Side-chain changes in a minibinder against a DUF2087 protein

The target is a bacterial DUF2087 domain-containing protein.

Target sequence: MPTLTLVPENWEQDFAYQRVRHLIKERFRRDTLPDLNALLFLIGVQELGRWQADFTKEEKRDLMHVAVCRLLAEDGHYRFLGRDDDGWPHYELTSKIPPTDLKGQEELLKEKIIAYFGDLEAEEGFIG

Starting binder sequence: SRRSRDLSEAELALVLALLAELRASGDPGITPRTAVMMVAFESFENDPDDPEEFRRYRYATFFGLPPPSQ

The predicted pose of the binder on its target:
């Protein structure tokens, strides 16, 4: 049986991740595929929920933080504490992720990104 | 004001113009919230930020470290 004895998980994840990138590009009428930072930005803006379209550089960094916290909360690494008076969500670290290199970090984030946008697609609110 | 980051007059005009254009093109699924996010996404991609700086910030959050020094 030489055809397919093992398909690496990274291959399946990469396919699913590229599908997300294409869906977001199409939905937001973009000329190029969004990279990891662009997808995290969108998650941050979604989680912030404010009627705001222009962000300072500091706010973009805070959106990165919010997005990563939200994604890692799915596995219990961060805990949502609530929103401040400006509507910004806040998180507390509750369980450290074991050390990994940059590639391992990005692979976990991609896994969570796939799940995040998959849930939104099923609800027909964000992508629809 | 309720919030310092509510849509400015200029942002609101762009969002409303985009919403009207997309609805006129026959895309009934576009909501005002989606239009706000489209404007935000375009602004993010058009503003030349340092991708390495964002990578350092997300790395710090990923491992529960303090934000990088500026």
């Amino acid at each position: 049986m030489p055809t397919l004895t093992l398909v690496p998980e990274n291959w399946e994840q990469d396919f699913a991740y590229q599908r997300v990138r294409h869906l977001i590009k199409e939905r937001f009428r973009r000329d190029t595929l969004p990279d990891l930072n662009a997808l995290l930005f969108l998650i941050g803006v979604q989680e912030l929920g404010r009627w705001q379209a222009d962000f300072t550089k500091e706010e973009k960094r805070d959106l990165m933080h919010v997005a990563v916290c939200r994604l890692l909360a799915e596995d219990g690494h961060y805990r949502f504490l609530g929103r401040d008076d400006d509507g910004w969500p806040h998180y507390e670290l509750t369980s450290k992720i074991p050390p990994t290199d940059l590639k391992g970090q990005e692979e976990l984030l991609k896994e969570k990104i796939i799940a995040y946008f998959g849930d939104l697609e099923a609800e027909e609110g964000f992508i629809g | 004001s309720r919030r310092s980051r509510d849509l400015s007059e200029a942002e609101l005009a762009l969002v409303l113009a985009l919403l009207a254009e997309l609805r006129a093109s026959g895309d009934p699924g576009i909501t005002p919230r989606t239009a706000v996010m489209m404007v935000a996404f375009e602004s993010f991609e058009n503003d030349p930020d340092d991708p390495e700086e964002f990578r350092r910030y997300r790395y710090a959050t990923f491992f529960g470290l303090p934000p990088p020094s500026q």

All structures and effects on binding described here are computed predictions, not measurements.

The first step, p.Thr61Ala in the binder's third helix, is favored by the calculation and is kept. Threonine hydrogen-bonds to target His65. Alanine gives up that bond but still rests against target His65 and Val68 and retains a backbone hydrogen bond to Tyr78, suggesting that a small nonpolar side chain is sufficient here.

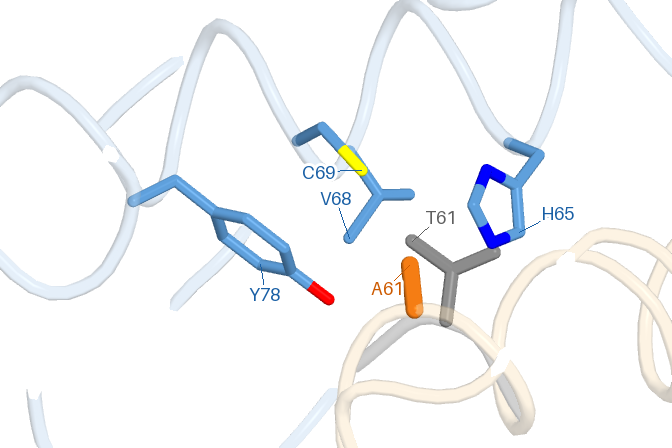
Binder p.Thr61Ala, with the old side chain in gray, the new one in orange, and target His65, Val68, Cys69 and Tyr78 in blue. Each close-up shows one of several predicted models, with close polar atoms joined by dashes; the discussion ignores those that don't recur across predictions.

Next comes p.Thr34Arg + p.Glu45Leu in the second helix, which the calculation also favors; both are carried forward. Where threonine only grazes the target, arginine lies along target Arg27 and hydrogen-bonds to its backbone. Leucine exchanges a salt bridge with target Arg30 for packing, while binder Glu42 takes up the charge pairing. Either mutation could account for the gain.

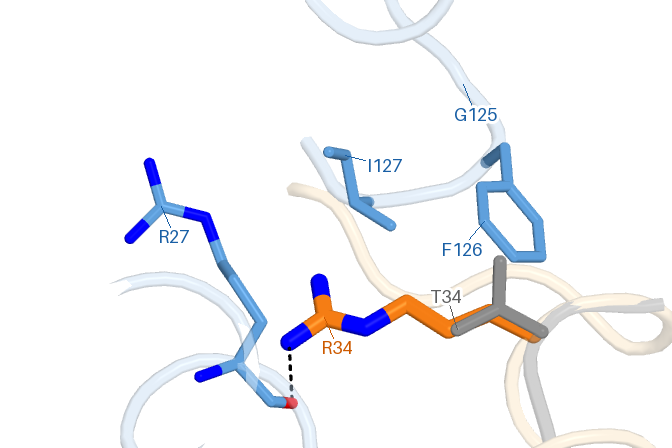
Binder p.Thr34Arg with target Arg27, Gly125, Phe126 and Ile127.

In the same helix, p.Met37Ser makes no appreciable difference and is not retained. Methionine sits against target Phe28, Val45 and Gln46, a patch that serine hardly reaches, so this packing appears dispensable.

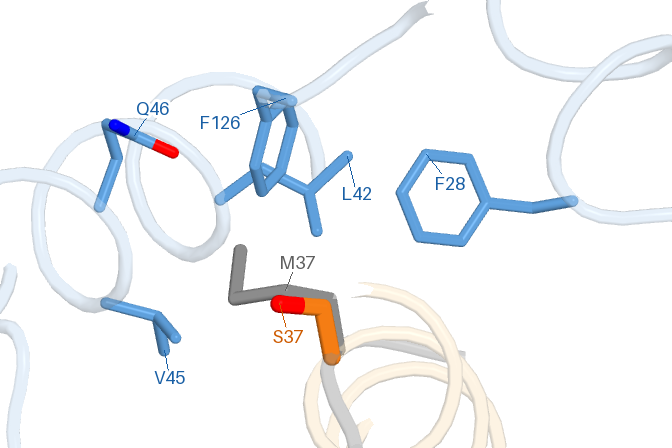
Binder p.Met37Ser with target Phe28, Val45 and Gln46.

The third-helix mutation p.Glu53Asp is disfavored relative to the best design so far and is dropped. Both acids lie against target Arg61 and form a salt bridge with it, although binder Tyr57 loses contact with target Asp62. The shorter side chain may constrain the pairing, but the contacts offer no clear explanation.

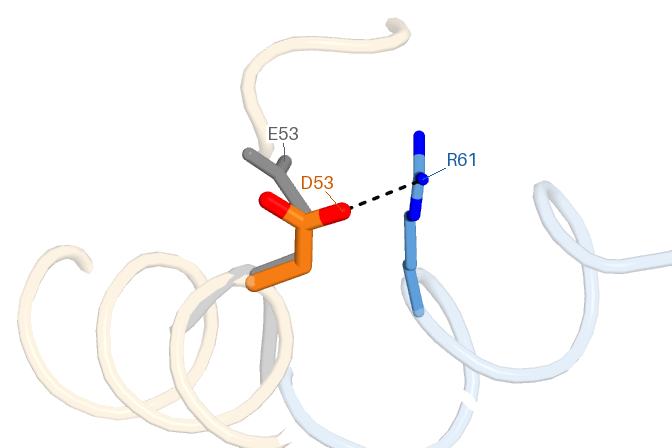
Binder p.Glu53Asp with target Arg61.

With p.Val36Leu + p.Phe44Gln in the second helix, the design is strongly disfavored and set aside. Leucine extends the contact with target Trp51 to Gln52 and Ala53. Glutamine stays near target Phe41 and hydrogen-bonds to Lys60, but loses the ring's contacts with Asn37, Ala38 and Met64. Lost aromatic packing is a plausible cause, though crowding by leucine cannot be excluded.

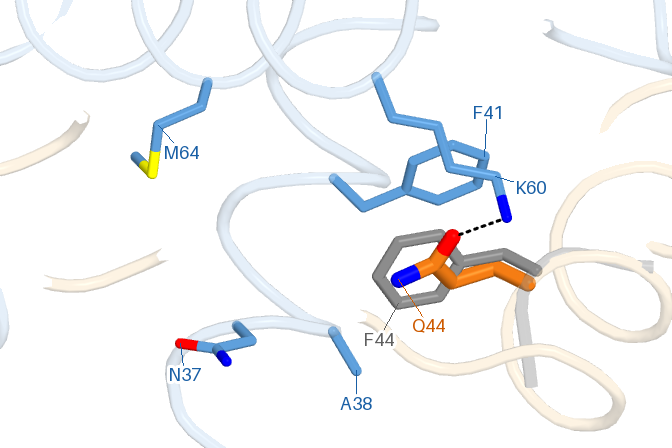
Binder p.Phe44Gln with target Asn37, Ala38, Phe41, Lys60 and Met64.

Reversing a charge in the first helix, p.Glu11Lys leaves the prediction about level and is not adopted. Glutamate hydrogen-bonds to the backbone of target Ala53 and Asp54, whereas lysine forms a salt bridge with Asp54. One kind of polar interaction seems to compensate for the other.

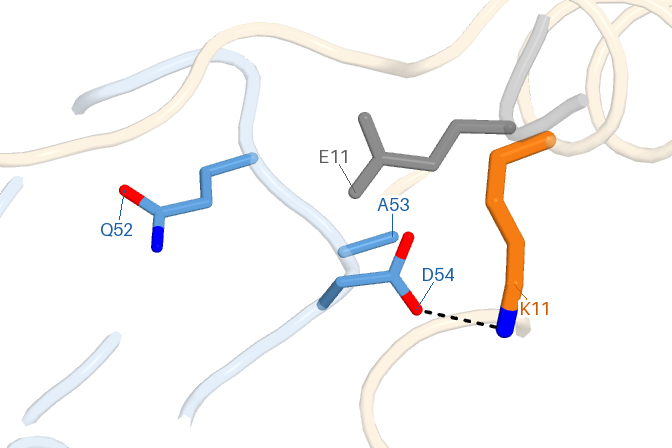
Binder p.Glu11Lys with target Gln52, Ala53 and Asp54.

The pair p.Ala40Met + p.Arg58Tyr, in the second and third helices, is disfavored and discarded. Methionine keeps alanine's contact with target Phe41 and trades Ala53 for Val45, Gln52 and Phe55. Tyrosine touches more hydrophobic surface, but forfeits arginine's hydrogen bond to target Asn37 and salt bridge with Glu106. The added packing may not repay those losses, although neither mutation is tested alone.

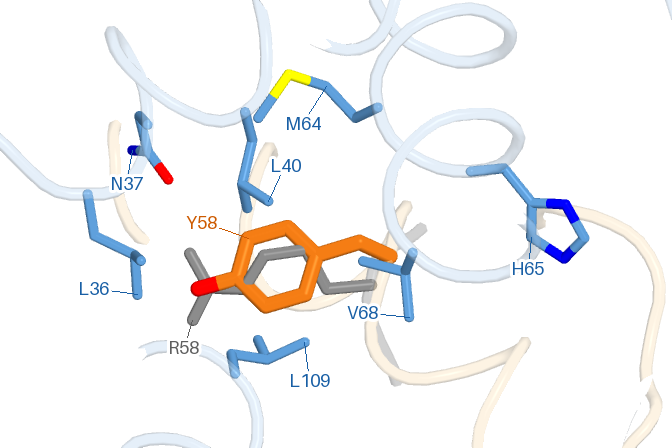
Binder p.Arg58Tyr with target Asn37, Leu40, Met64, Val68 and Leu109.

For p.Phe41Ile in the second helix, the calculation is indifferent, and phenylalanine stays. Isoleucine no longer reaches target Ile24, Phe28 or Arg30, yet it holds Ala38 and Leu42 and meets the target's own Phe41. A smaller hydrophobic group apparently serves about as well.

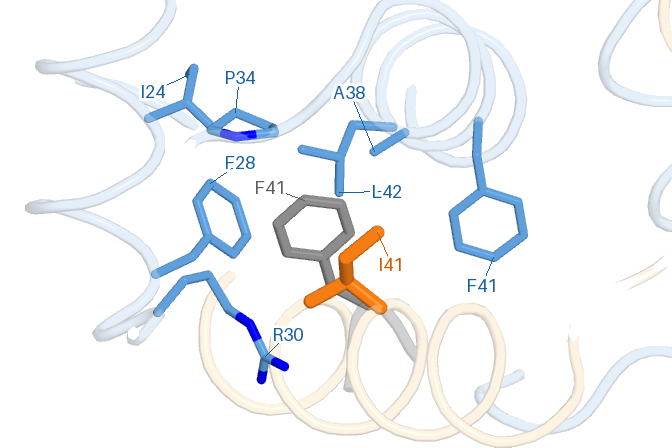
Binder p.Phe41Ile with target Ile24, Phe28, Ala38, Phe41 and Leu42.

Combining p.Leu22Ala + p.Arg33Tyr, in the first and second helices, is favored and gives a new best design so far. Alanine withdraws from target Arg29, which gains a salt bridge with binder Glu21. Tyrosine preserves arginine's hydrogen bonds to the backbone of target Val45 and Arg50, and leans on Gly49 and Arg50 instead of Gly49 and Trp51. The benefit could arise at either site.

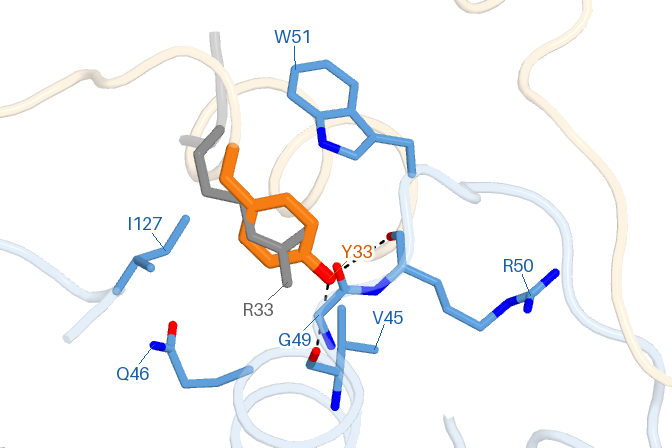
Binder p.Arg33Tyr with target Val45, Gly49, Arg50 and Trp51.

On that background, p.Phe54Asn + p.Arg58Trp in the third helix is disfavored and goes no further. Asparagine loses phenylalanine's packing against target Lys60 and Arg61. Tryptophan maintains the hydrogen bond to target Asn37 and adds contacts with Leu36, Met64 and Leu109, but cannot form the salt bridge with Glu106. Both replacements of binder Arg58 thus accompany a setback, hinting that its charge matters, though each has a companion mutation.

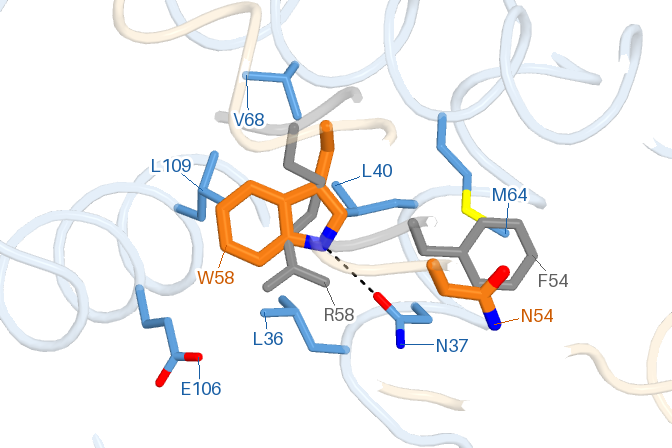
Binder p.Phe54Asn + p.Arg58Trp with target Leu36, Asn37, Met64, Glu106 and Leu109.

The step p.Ser1Gly + p.Tyr59Arg is effectively neutral and is not kept. The binder's N-terminus loses a faint contact with target Thr56 and Glu58, and in the third helix arginine only brushes target Gln105, on which tyrosine rests. Neither contact appears important.

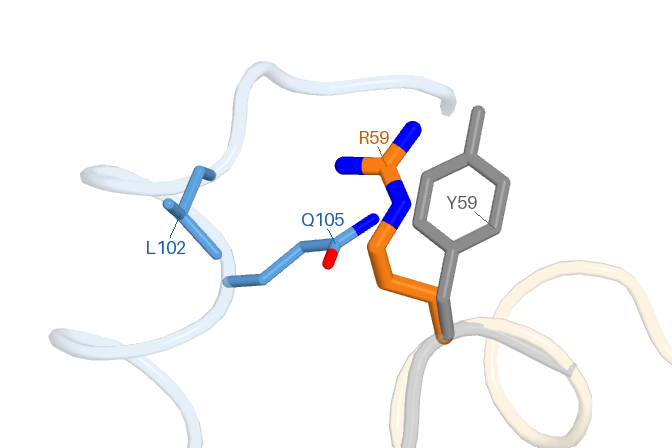
Binder p.Tyr59Arg with target Leu102 and Gln105.

Further along that helix, p.Phe62Leu is neither favored nor disfavored, so the ring remains. Leucine keeps hold of target Val68, Gln105 and Leu109 while falling short of Leu72, Ile97 and Leu108. Partial filling of this largely hydrophobic pocket seems adequate.

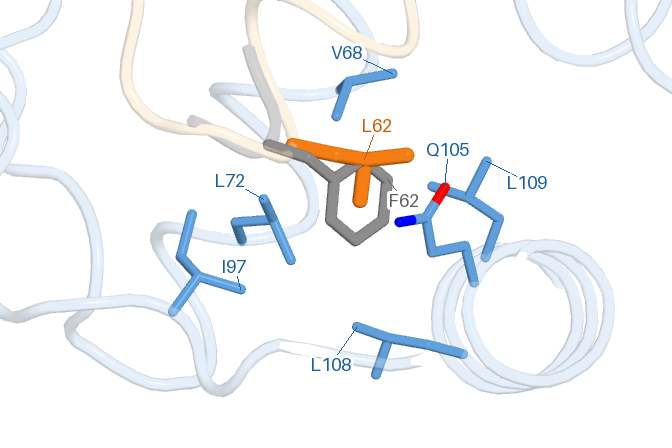
Binder p.Phe62Leu with target Val68, Leu72, Ile97, Gln105, Leu108 and Leu109.

In the N-terminal loop, p.Arg3Ala + p.Arg5Trp is strongly disfavored and is rejected. The arginines make only glancing contacts, around target Arg50 to Gln52 and Glu59. Alanine has no stable partner, while tryptophan settles on target Trp51 and binder Leu7 loses its place there. Binder Arg55 also parts from target Leu102. The bulky ring or the reduced positive charge may disturb how the binder sits.

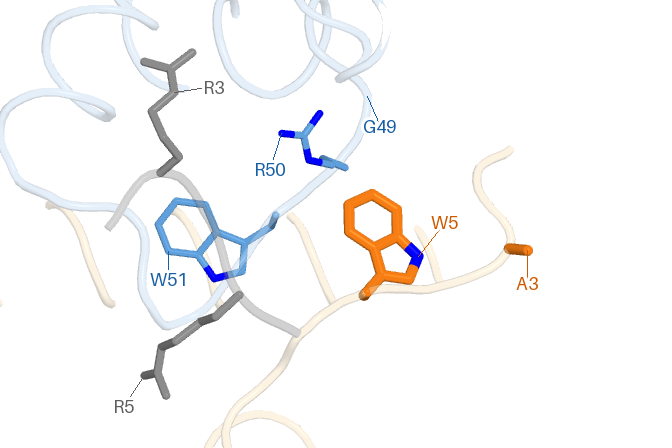
Binder p.Arg3Ala + p.Arg5Trp with target Gly49, Arg50 and Trp51, the old binder superposed on the new pose.

Applied to the N-terminus and first helix, p.Ser1Lys + p.Leu18Asp is disfavored and left out. Serine and leucine are marginal to the interface, and neither replacement engages the target steadily. Binder Glu42 loses its salt bridge with target Arg30, so the effect may be indirect; the local contacts do not explain it.

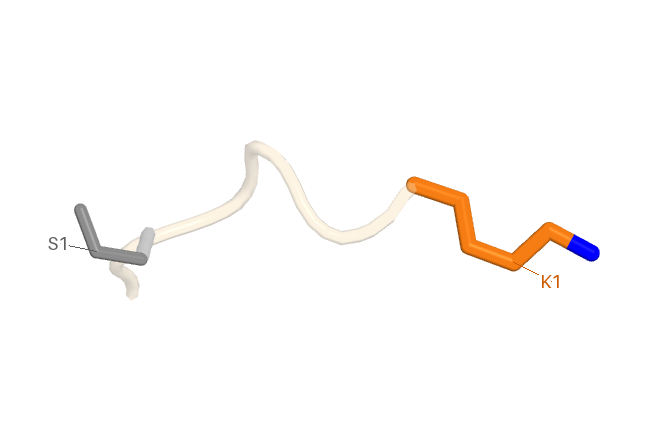
Binder p.Ser1Lys, the old binder superposed on the new pose, with no target residue near enough to draw.

Just beyond the third helix, p.Gly64Asp is heavily disfavored by the calculation, and glycine is retained. Glycine skims target Tyr78 and Leu93, whereas aspartate presses against Leu93, and the backbone of binder Leu65 loses its hydrogen bond to target His65. A charge beside a hydrophobic residue may be costly, or the loop may need glycine's flexibility.

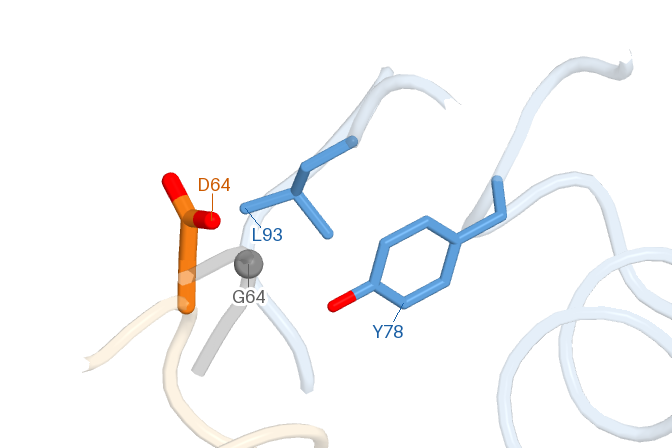
Binder p.Gly64Asp with target Tyr78 and Leu93.

The step p.Ser1Gln + p.Tyr33Arg brings essentially no change and is not taken up. Glutamine lacks even serine's faint contacts, and the restored arginine bonds to the backbone of target Val45 and Arg50 just as tyrosine does. This suggests that the earlier gain owes more to p.Leu22Ala, although that mutation is never isolated.

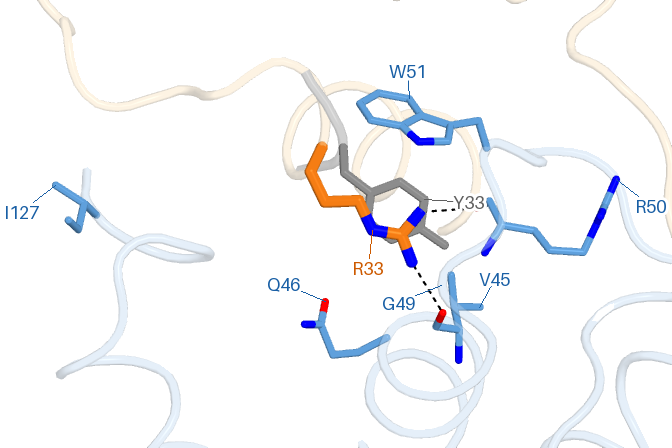
Binder p.Tyr33Arg with target Val45, Gly49, Arg50 and Trp51.

The best design overall carries p.Leu22Ala + p.Arg33Tyr + p.Thr34Arg + p.Glu45Leu + p.Thr61Ala. The calculation strongly favors it over the start and predicts its interface with confidence.

Final binder sequence: SRRSRDLSEAELALVLALLAEARASGDPGITPYRAVMMVAFESFLNDPDDPEEFRRYRYAAFFGLPPPSQ

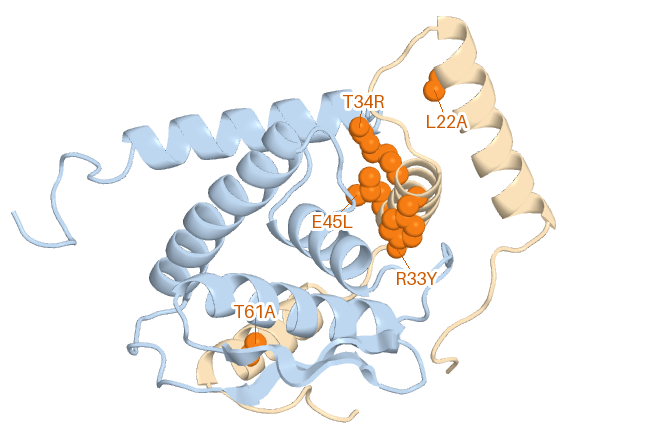
The final complex, with the target in pale blue, the binder in pale orange and the changed side chains as orange spheres.

The predictions favor a binder whose second and third helices present hydrophobic side chains bordered by charged ones. Binder Phe41 and Phe44 cover the surface around target Ala38 and Phe41, binder Phe54 meets target Met64, and binder Phe62 occupies the pocket by target Val68 and Leu109. Isoleucine is tolerated at binder position 41 and leucine at 62, while alanine is preferred to threonine at 61. Around this core, the favored design pairs binder Glu21, Glu42 and Glu53 with target Arg29, Arg30 and Arg61, and binder Arg58 with target Glu106. Tyrosine or arginine can reach the target backbone from position 33, and binder Arg34 and Leu45 are supported as a pair.

The clearest changes to avoid are aspartate in place of binder Gly64 or Glu53. With less certainty, since they come from paired mutations, the predictions also argue against polar residues at 44 and 54, aromatic residues at 58, and tryptophan at 5. Additional contact alone does not reliably improve predicted binding to this target.